Student: The target is a YdhG-like domain-containing protein from Sphingobacteriaceae: MKTDFIEIFQTIRAVLQPYATLGFSNRINSETTYDLWSDKNVVIDGEKRNELYFAAVMIHKGHVGFYYMPVYAEPEMKRIFDPSLLKLLKGKSCFHIKKLDDALLGHIENALAEGYRLYKEKAWV

The starting binder is an antibody Fv: VH: QVQLQESGPGLVKPSETLSLTCTVSGFDIDDDEFHWVRQAPGKGLEWLGVILPFGAKFYNTPFTSRLTISVDTSKNQFSLKLSSVTAADTAVYYCAREDPDDNIHWGQGTLVTVSS VL: EIVLTQSPDFQSVTPKEKVTITCRASQSIGLAIHWYQQKPDQSPKLLIKHASELLSGIPSRFSGSGSGTDFTLTINSLEAEDAATYYCQQDVYLPYTFGQGTKLEIK

Here is the predicted structure of the unmutated complex.
Amino acid sequence: MKTDFIEIFQTIRAVLQPYATLGFSNRINSETTYDLWSDKNVVIDGEKRNELYFAAVMIHKGHVGFYYMPVYAEPEMKRIFDPSLLKLLKGKSCFHIKKLDDALLGHIENALAEGYRLYKEKAWV
Amino acid sequence: QVQLQESGPGLVKPSETLSLTCTVSGFDIDDDEFHWVRQAPGKGLEWLGVILPFGAKFYNTPFTSRLTISVDTSKNQFSLKLSSVTAADTAVYYCAREDPDDNIHWGQGTLVTVSS
Amino acid sequence: EIVLTQSPDFQSVTPKEKVTITCRASQSIGLAIHWYQQKPDQSPKLLIKHASELLSGIPSRFSGSGSGTDFTLTINSLEAEDAATYYCQQDVYLPYTFGQGTKLEIK
């Protein structure tokens, strides 16, 4: 069980980092923030874009934020979340993490894999 | 008590760029969603766009070629630029902050008139 | 794009009466409908979020119901201060959209 926010951040960042080799680019890589973006030209709801956010992790005063765009872009993806991950979702795309065990980390890993599958299927990455 | 304050010129000439700034007092804005909404005189509310944490942006379809939303976290400000304005862009412009618990806070709005 | 259609567009009502405003979504939006009140020259004020969750400080005469495509805002005993324009709004599918509005006036 991890409860130190720096340790939680570093653990989640380590899970995000392999995706930088799968067509995403990193724009912020600091001691408190790590993000992943697609620079591909995409169309969402009829709107052309030359970039699309995928996921990020950031340290806040009261939690570590795991930001996950697939659930914002396709709200029906909430059905794939384990209840223990879903209950941490605040707003539309941010999971507030205060404690991280191996089970929750596995659920984050699964969410990332399913989000990547969606992005590939949609040609968003 | 006002936590959001829109600012910018109240009069803009046709074909020019409308620029507005929303200043958020007393908060770091890196975990919130920020919206621009407008309302033409006597008309309904029209959602213009949103900026998410990390700078992800989504615009309403009619505005994708003319609208830019940006944020400056060092100043706790977010901004709207709307290019090539016409009289149809005359409206009250609102900024709105949505926190992670889906609570929303509106500015008081600022009227922008597009007239020669 | 999700089109929200409110009914009626306008209603003239007597104080103490029950008022019902409907909002129909062009496709299912689950519970992601929100109701706003707007008085002249004021910012919109959120009354109800997620179809039925009444915000703190909003009088209990306001209530919301519905899911999927059909939603209702109810004012059980109208007061003079409730004269305003009411909007439904969805925020589950981009672009976010508002209904066209329902104006309530006091007879």

What site does it cover?

Tutor: A strand surface around Y53 and Y67, helical Y72 and P75, and a loop carrying K90 and K92. Binder residues are marked VH or VL, target residues are unmarked, and numbering is sequential along each chain. All structures and mutation effects here are computed, not measured.

Student: Does VH L52->W + VH P100->Y leave binding unchanged?

Tutor: No, predicted binding falls below the baseline, our best design so far. VH L52 rests against M69 and Y72, while VH P100 touches H96 and forms a backbone hydrogen bond with G91. Bulky rings may crowd these spots, but the mutant cannot be placed reliably.

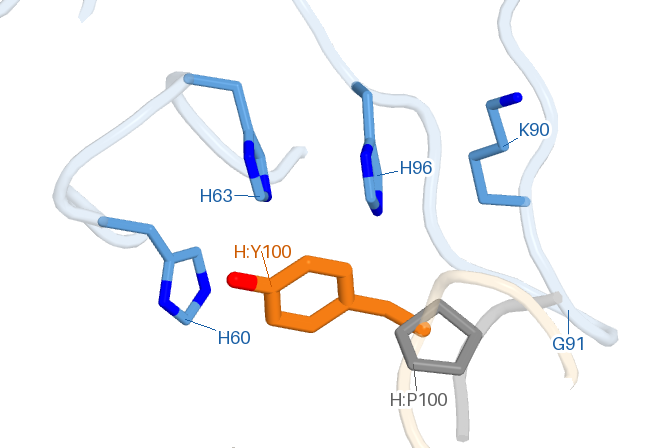
VH P100->Y, old side chain gray and new orange, with target K90, G91 and H96 in blue. Throughout, dashed lines are the polar contacts of just the one model drawn; only those that persist from model to model count as bonds in the text.

Student: True or false: VH E98->F + VL L94->N would cost some binding.

Tutor: True, binding is predicted to drop. The pair removes an acid that pairs with K92 and a hydrophobic side chain lying against Y72. Either could matter, and the new contacts are uncertain.

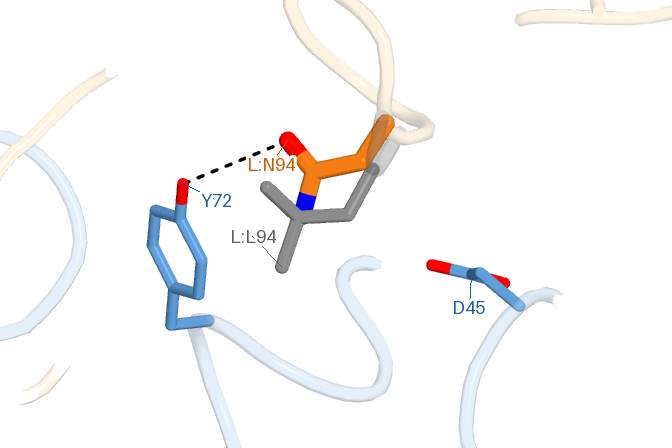
VL L94->N with target D45 and Y72.

Student: Is VH Y59->F predicted to strengthen or weaken binding?

Tutor: Neither; predicted binding stays about the same, so the baseline stands. The tyrosine only grazes E47 and R49, and phenylalanine makes no consistent contact, suggesting the hydroxyl contributes little.

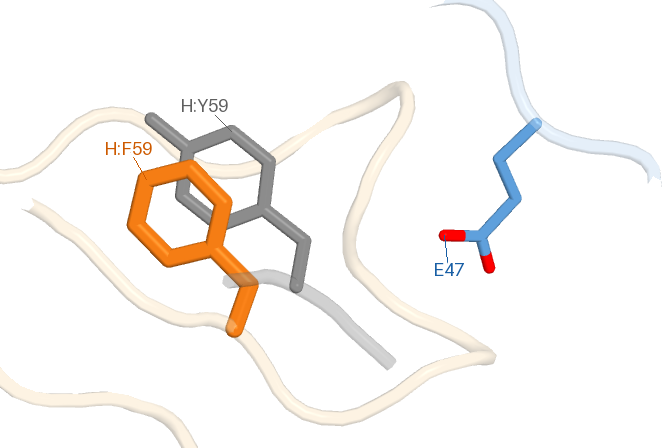
VH Y59->F with target E47.

Student: Would VH E33->V + VL L94->I be worth keeping?

Tutor: No, modelled binding declines. Valine cannot reproduce the salt bridge from VH E33 to K92, and isoleucine may fit Y72 less well than leucine. No dependable pose emerges to check either idea.

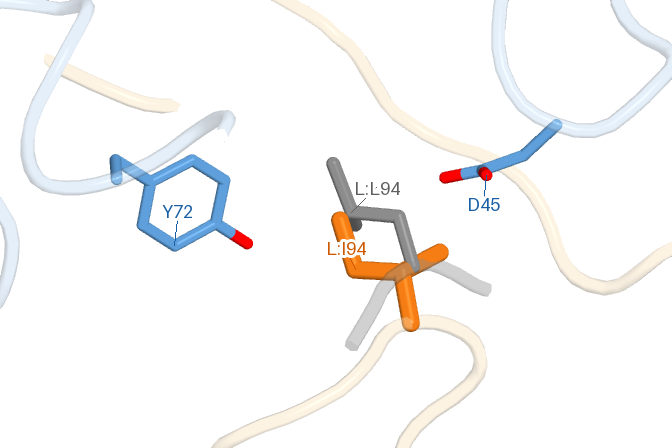
VL L94->I with target D45 and Y72.

Student: Does VH P53->D + VL L94->V leave binding as it is?

Tutor: No, computed binding goes down. VH P53 sits against Y67, where a charge may be unwelcome, and valine may not reach Y72 as leucine does. The mutant's placement is too uncertain to say more.

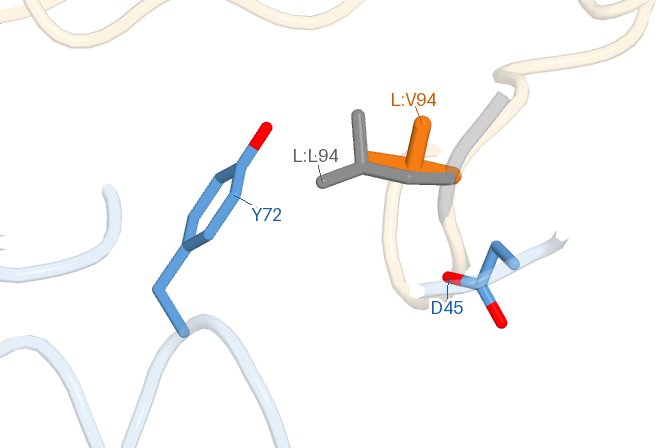
VL L94->V with target D45 and Y72.

Student: True or false: VL Y93->R would lose some binding.

Tutor: False; it gains predicted binding and becomes the baseline. Tyrosine touches P75 and hydrogen-bonds to E76, whereas arginine forms a salt bridge with E74. A positive charge probably suits this acidic stretch.

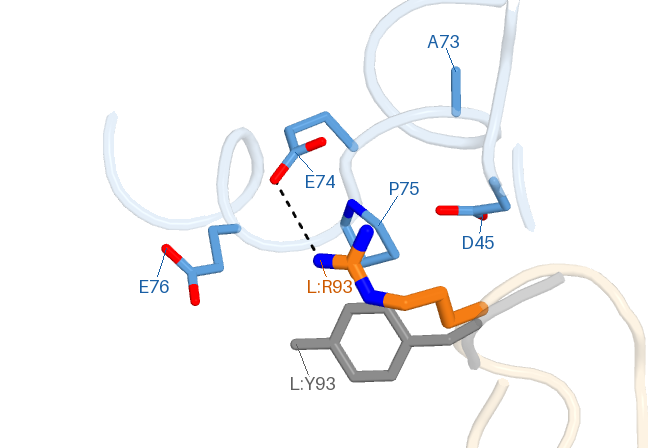
VL Y93->R with target D45, E74, P75 and E76.

Student: Should VH L52->I strengthen or weaken binding?

Tutor: It is predicted to strengthen it, and is kept. Leucine contacts M69 and Y72, but isoleucine here contacts only Y72, so the contacts don't explain the gain. Branching nearer the backbone might settle the loop.

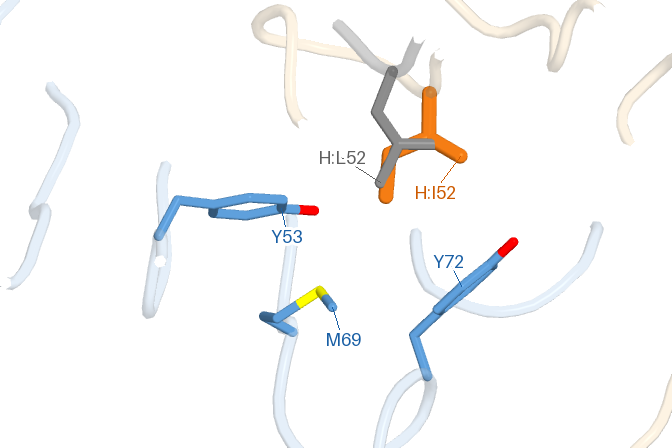
VH L52->I with target Y53, M69 and Y72.

Student: Would VH P53->I + VH F54->W be worth adopting?

Tutor: No, predicted binding declines sharply. Isoleucine loses proline's contact with Y67 and merely brushes M58. Tryptophan keeps Y67 and lies against W37 and Y53, but abandons phenylalanine's T33, A56 and M58. The larger pair probably fits the strands poorly, despite a new hydrogen bond from VH D31 to H96.

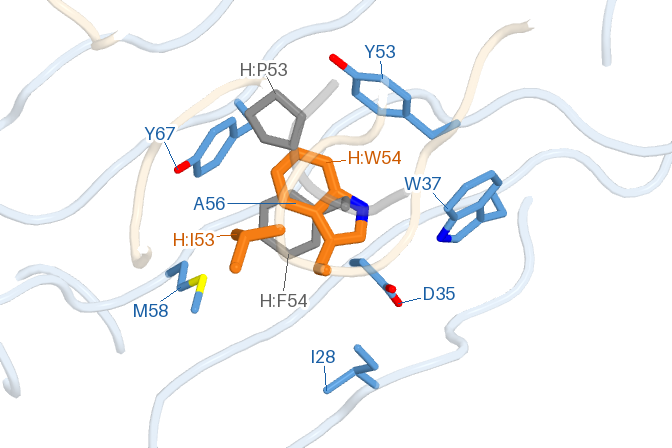
VH P53->I + VH F54->W with target W37, Y53, M58 and Y67.

Student: Does VH P53->Y leave binding unchanged?

Tutor: No, modelled binding goes down. The position trades Y67 for M58. Polar links appear from VH D28 to K61, VH D30 to H60 and VH D31 to H96, yet proline's fit or rigidity seems worth more.

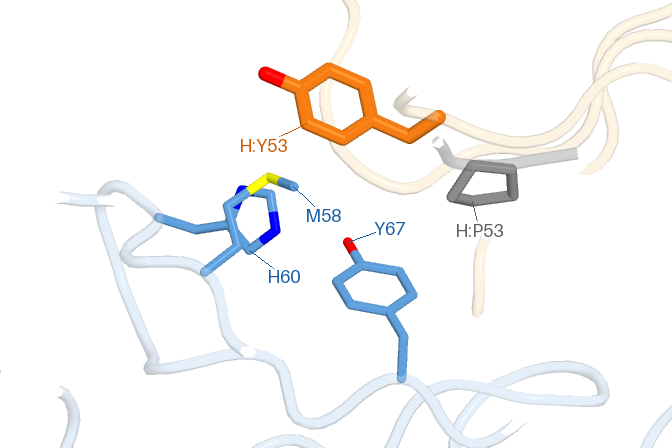
VH P53->Y with target M58, H60 and Y67.

Student: True or false: VH P100->T + VL V92->Y would cost binding.

Tutor: False; computed binding rises, and both join the baseline. Threonine preserves the backbone bond to G91 and adds contact with K90 and H96. Tyrosine, like valine, meets P75, but offers a broader face. Either may outweigh the contacts that VH F58 and VL Y96 lose with Y72.

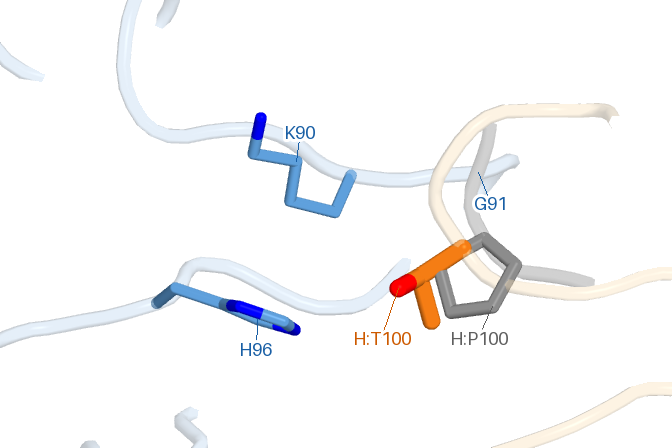
VH P100->T with target K90, G91 and H96.

Student: Does VH D31->Q + VH F54->I strengthen or weaken predicted binding?

Tutor: Neither, so the baseline stays. Glutamine keeps H60 but drops the hydrogen bond to Y67. Isoleucine retains Y53 and Y67 while losing T33, A56 and M58. Elsewhere, VH I52 gains Y53 and VH E33 loses its salt bridge to K92. The contacts don't explain why these losses are tolerated.

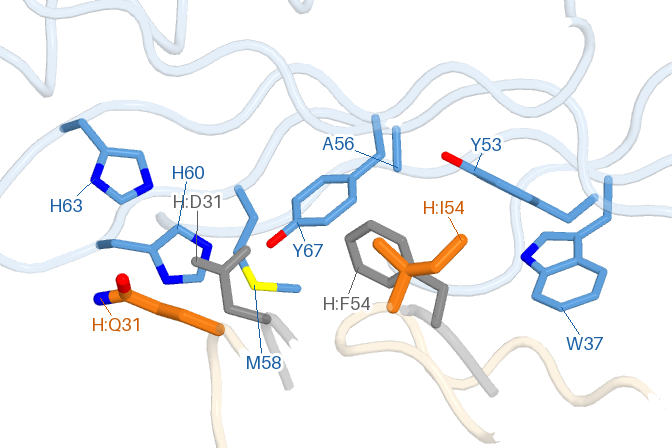
VH D31->Q + VH F54->I with target Y53, M58, H60 and Y67.

Student: Would VH Y59->F be worth keeping on this baseline?

Tutor: Not especially; expected binding barely changes, and it is left out. Phenylalanine now leans on E47, which tyrosine only skims, but a ring beside an acid presumably adds little.

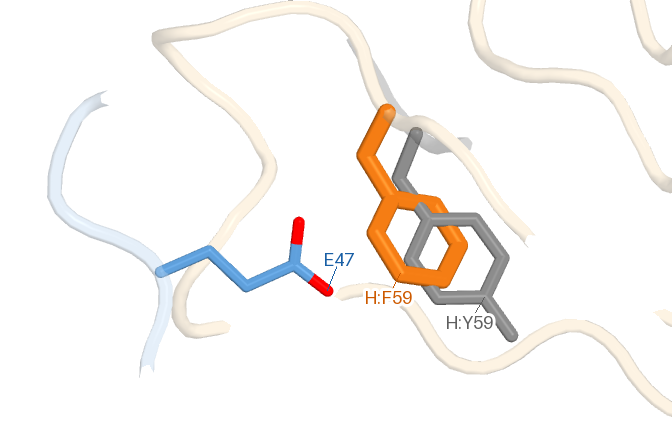
VH Y59->F with target E47.

Student: Does VH D31->E + VH A56->V leave binding unchanged?

Tutor: No, predicted binding goes up, and both are kept. The longer glutamate hydrogen-bonds to H60 and H63 instead of Y67, which gains a backbone bond from VH D30. Valine extends alanine's contact with Y53 to W37, and VH F58 and VL Y96 regain their links to Y72. Extra reach may help at either position.

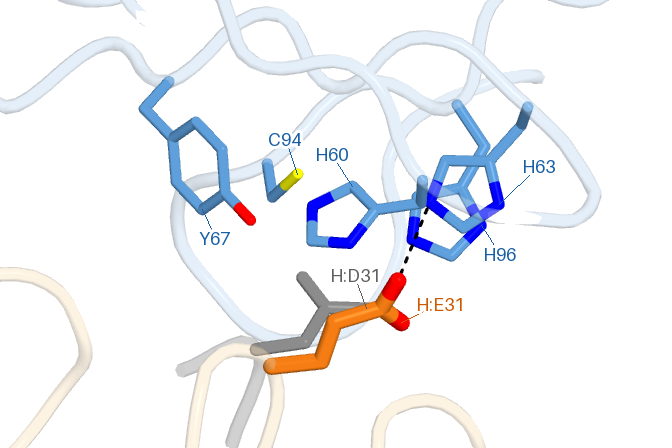
VH D31->E with target H60, H63 and Y67.

Student: True or false: VH F54->Y would cost some binding.

Tutor: True, in the prediction. The hydroxyl bonds to D35 and the ring gains W37, but it leaves T33 and Y67. VH V56 also loses W37, and VH E33 stops packing against Y72. Satisfying the hydroxyl may pull the ring from a better seat.

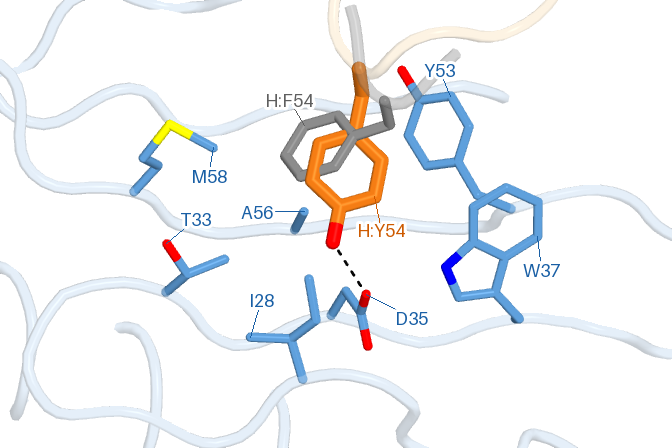
VH F54->Y with target T33, D35, W37 and Y53.

Student: Is VH E98->G + VL Y96->F expected to strengthen or weaken binding?

Tutor: It is expected to strengthen it, making a new baseline. Glycine gives up a salt bridge to K92, as does VH E33. Phenylalanine stays against K92 without tyrosine's hydrogen bond to Y72. Meanwhile, VH E31 takes over the backbone bond to Y67, and VH D32 bonds to H96. Burying fewer polar groups may help, though neither mutation can be credited alone.

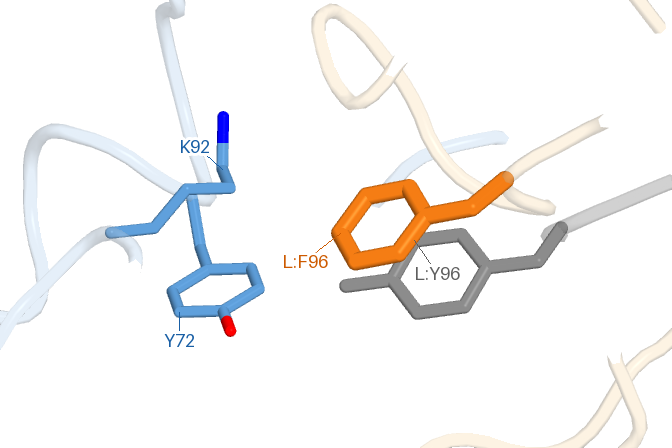
VL Y96->F with target Y72 and K92.

Student: Would VH K57->T + VH D102->N be worth keeping?

Tutor: No, modelled binding declines. Threonine retains lysine's backbone bond to R49, and asparagine grazes G91 where aspartate now has no stable contact. The cost may be indirect: VH E31 bonds to H60 and H63 instead of Y67, and VH D32 loses H96.

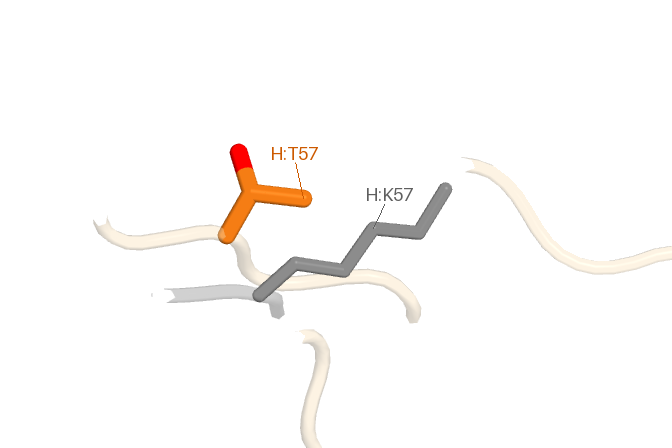
Close-up of VH K57->T.

Student: Which design comes out best overall?

Tutor: The one with VH D31->E + VH L52->I + VH A56->V + VH E98->G + VH P100->T + VL V92->Y + VL Y93->R + VL Y96->F, predicted to bind far better than the start: VH: QVQLQESGPGLVKPSETLSLTCTVSGFDIDEDEFHWVRQAPGKGLEWLGVIIPFGVKFYNTPFTSRLTISVDTSKNQFSLKLSSVTAADTAVYYCARGDTDDNIHWGQGTLVTVSS VL: EIVLTQSPDFQSVTPKEKVTITCRASQSIGLAIHWYQQKPDQSPKLLIKHASELLSGIPSRFSGSGSGTDFTLTINSLEAEDAATYYCQQDYRLPFTFGQGTKLEIK

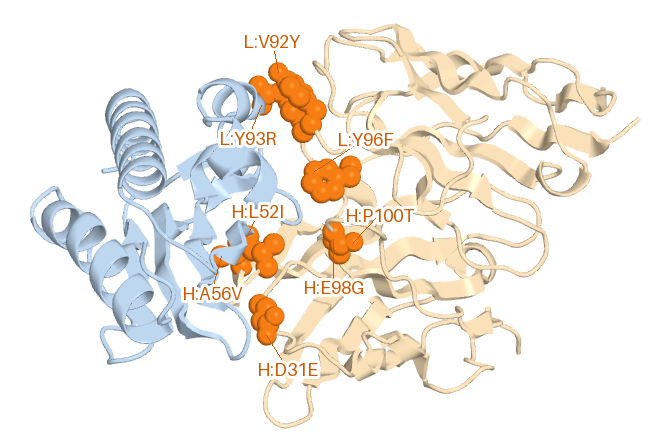
The final complex, target pale blue and binder pale orange, with side chains that differ from the start as orange spheres.

Student: So what does this target want from a binder?

Tutor: The predictions favor a closely fitted hydrophobic core: VH I52, VH P53, VH F54 and VH V56 over Y53, M58, Y67 and M69, with VH F58 and VL L94 against Y72. Around it, they favor VH E31 beside H60 and H63, an acid at VH 101 facing K90, VL Y92 on P75, and a positive VL R93 near the acids, ultimately paired with D45. K92 appears well served by VL F96 and backbone hydrogen bonds, without salt bridges.

They argue against replacing VH P53 or enlarging VH F54. Every mutant replacing VL L94 also fares worse, as does the one with tryptophan at VH 52, but each carries a second mutation, so those warnings are tentative.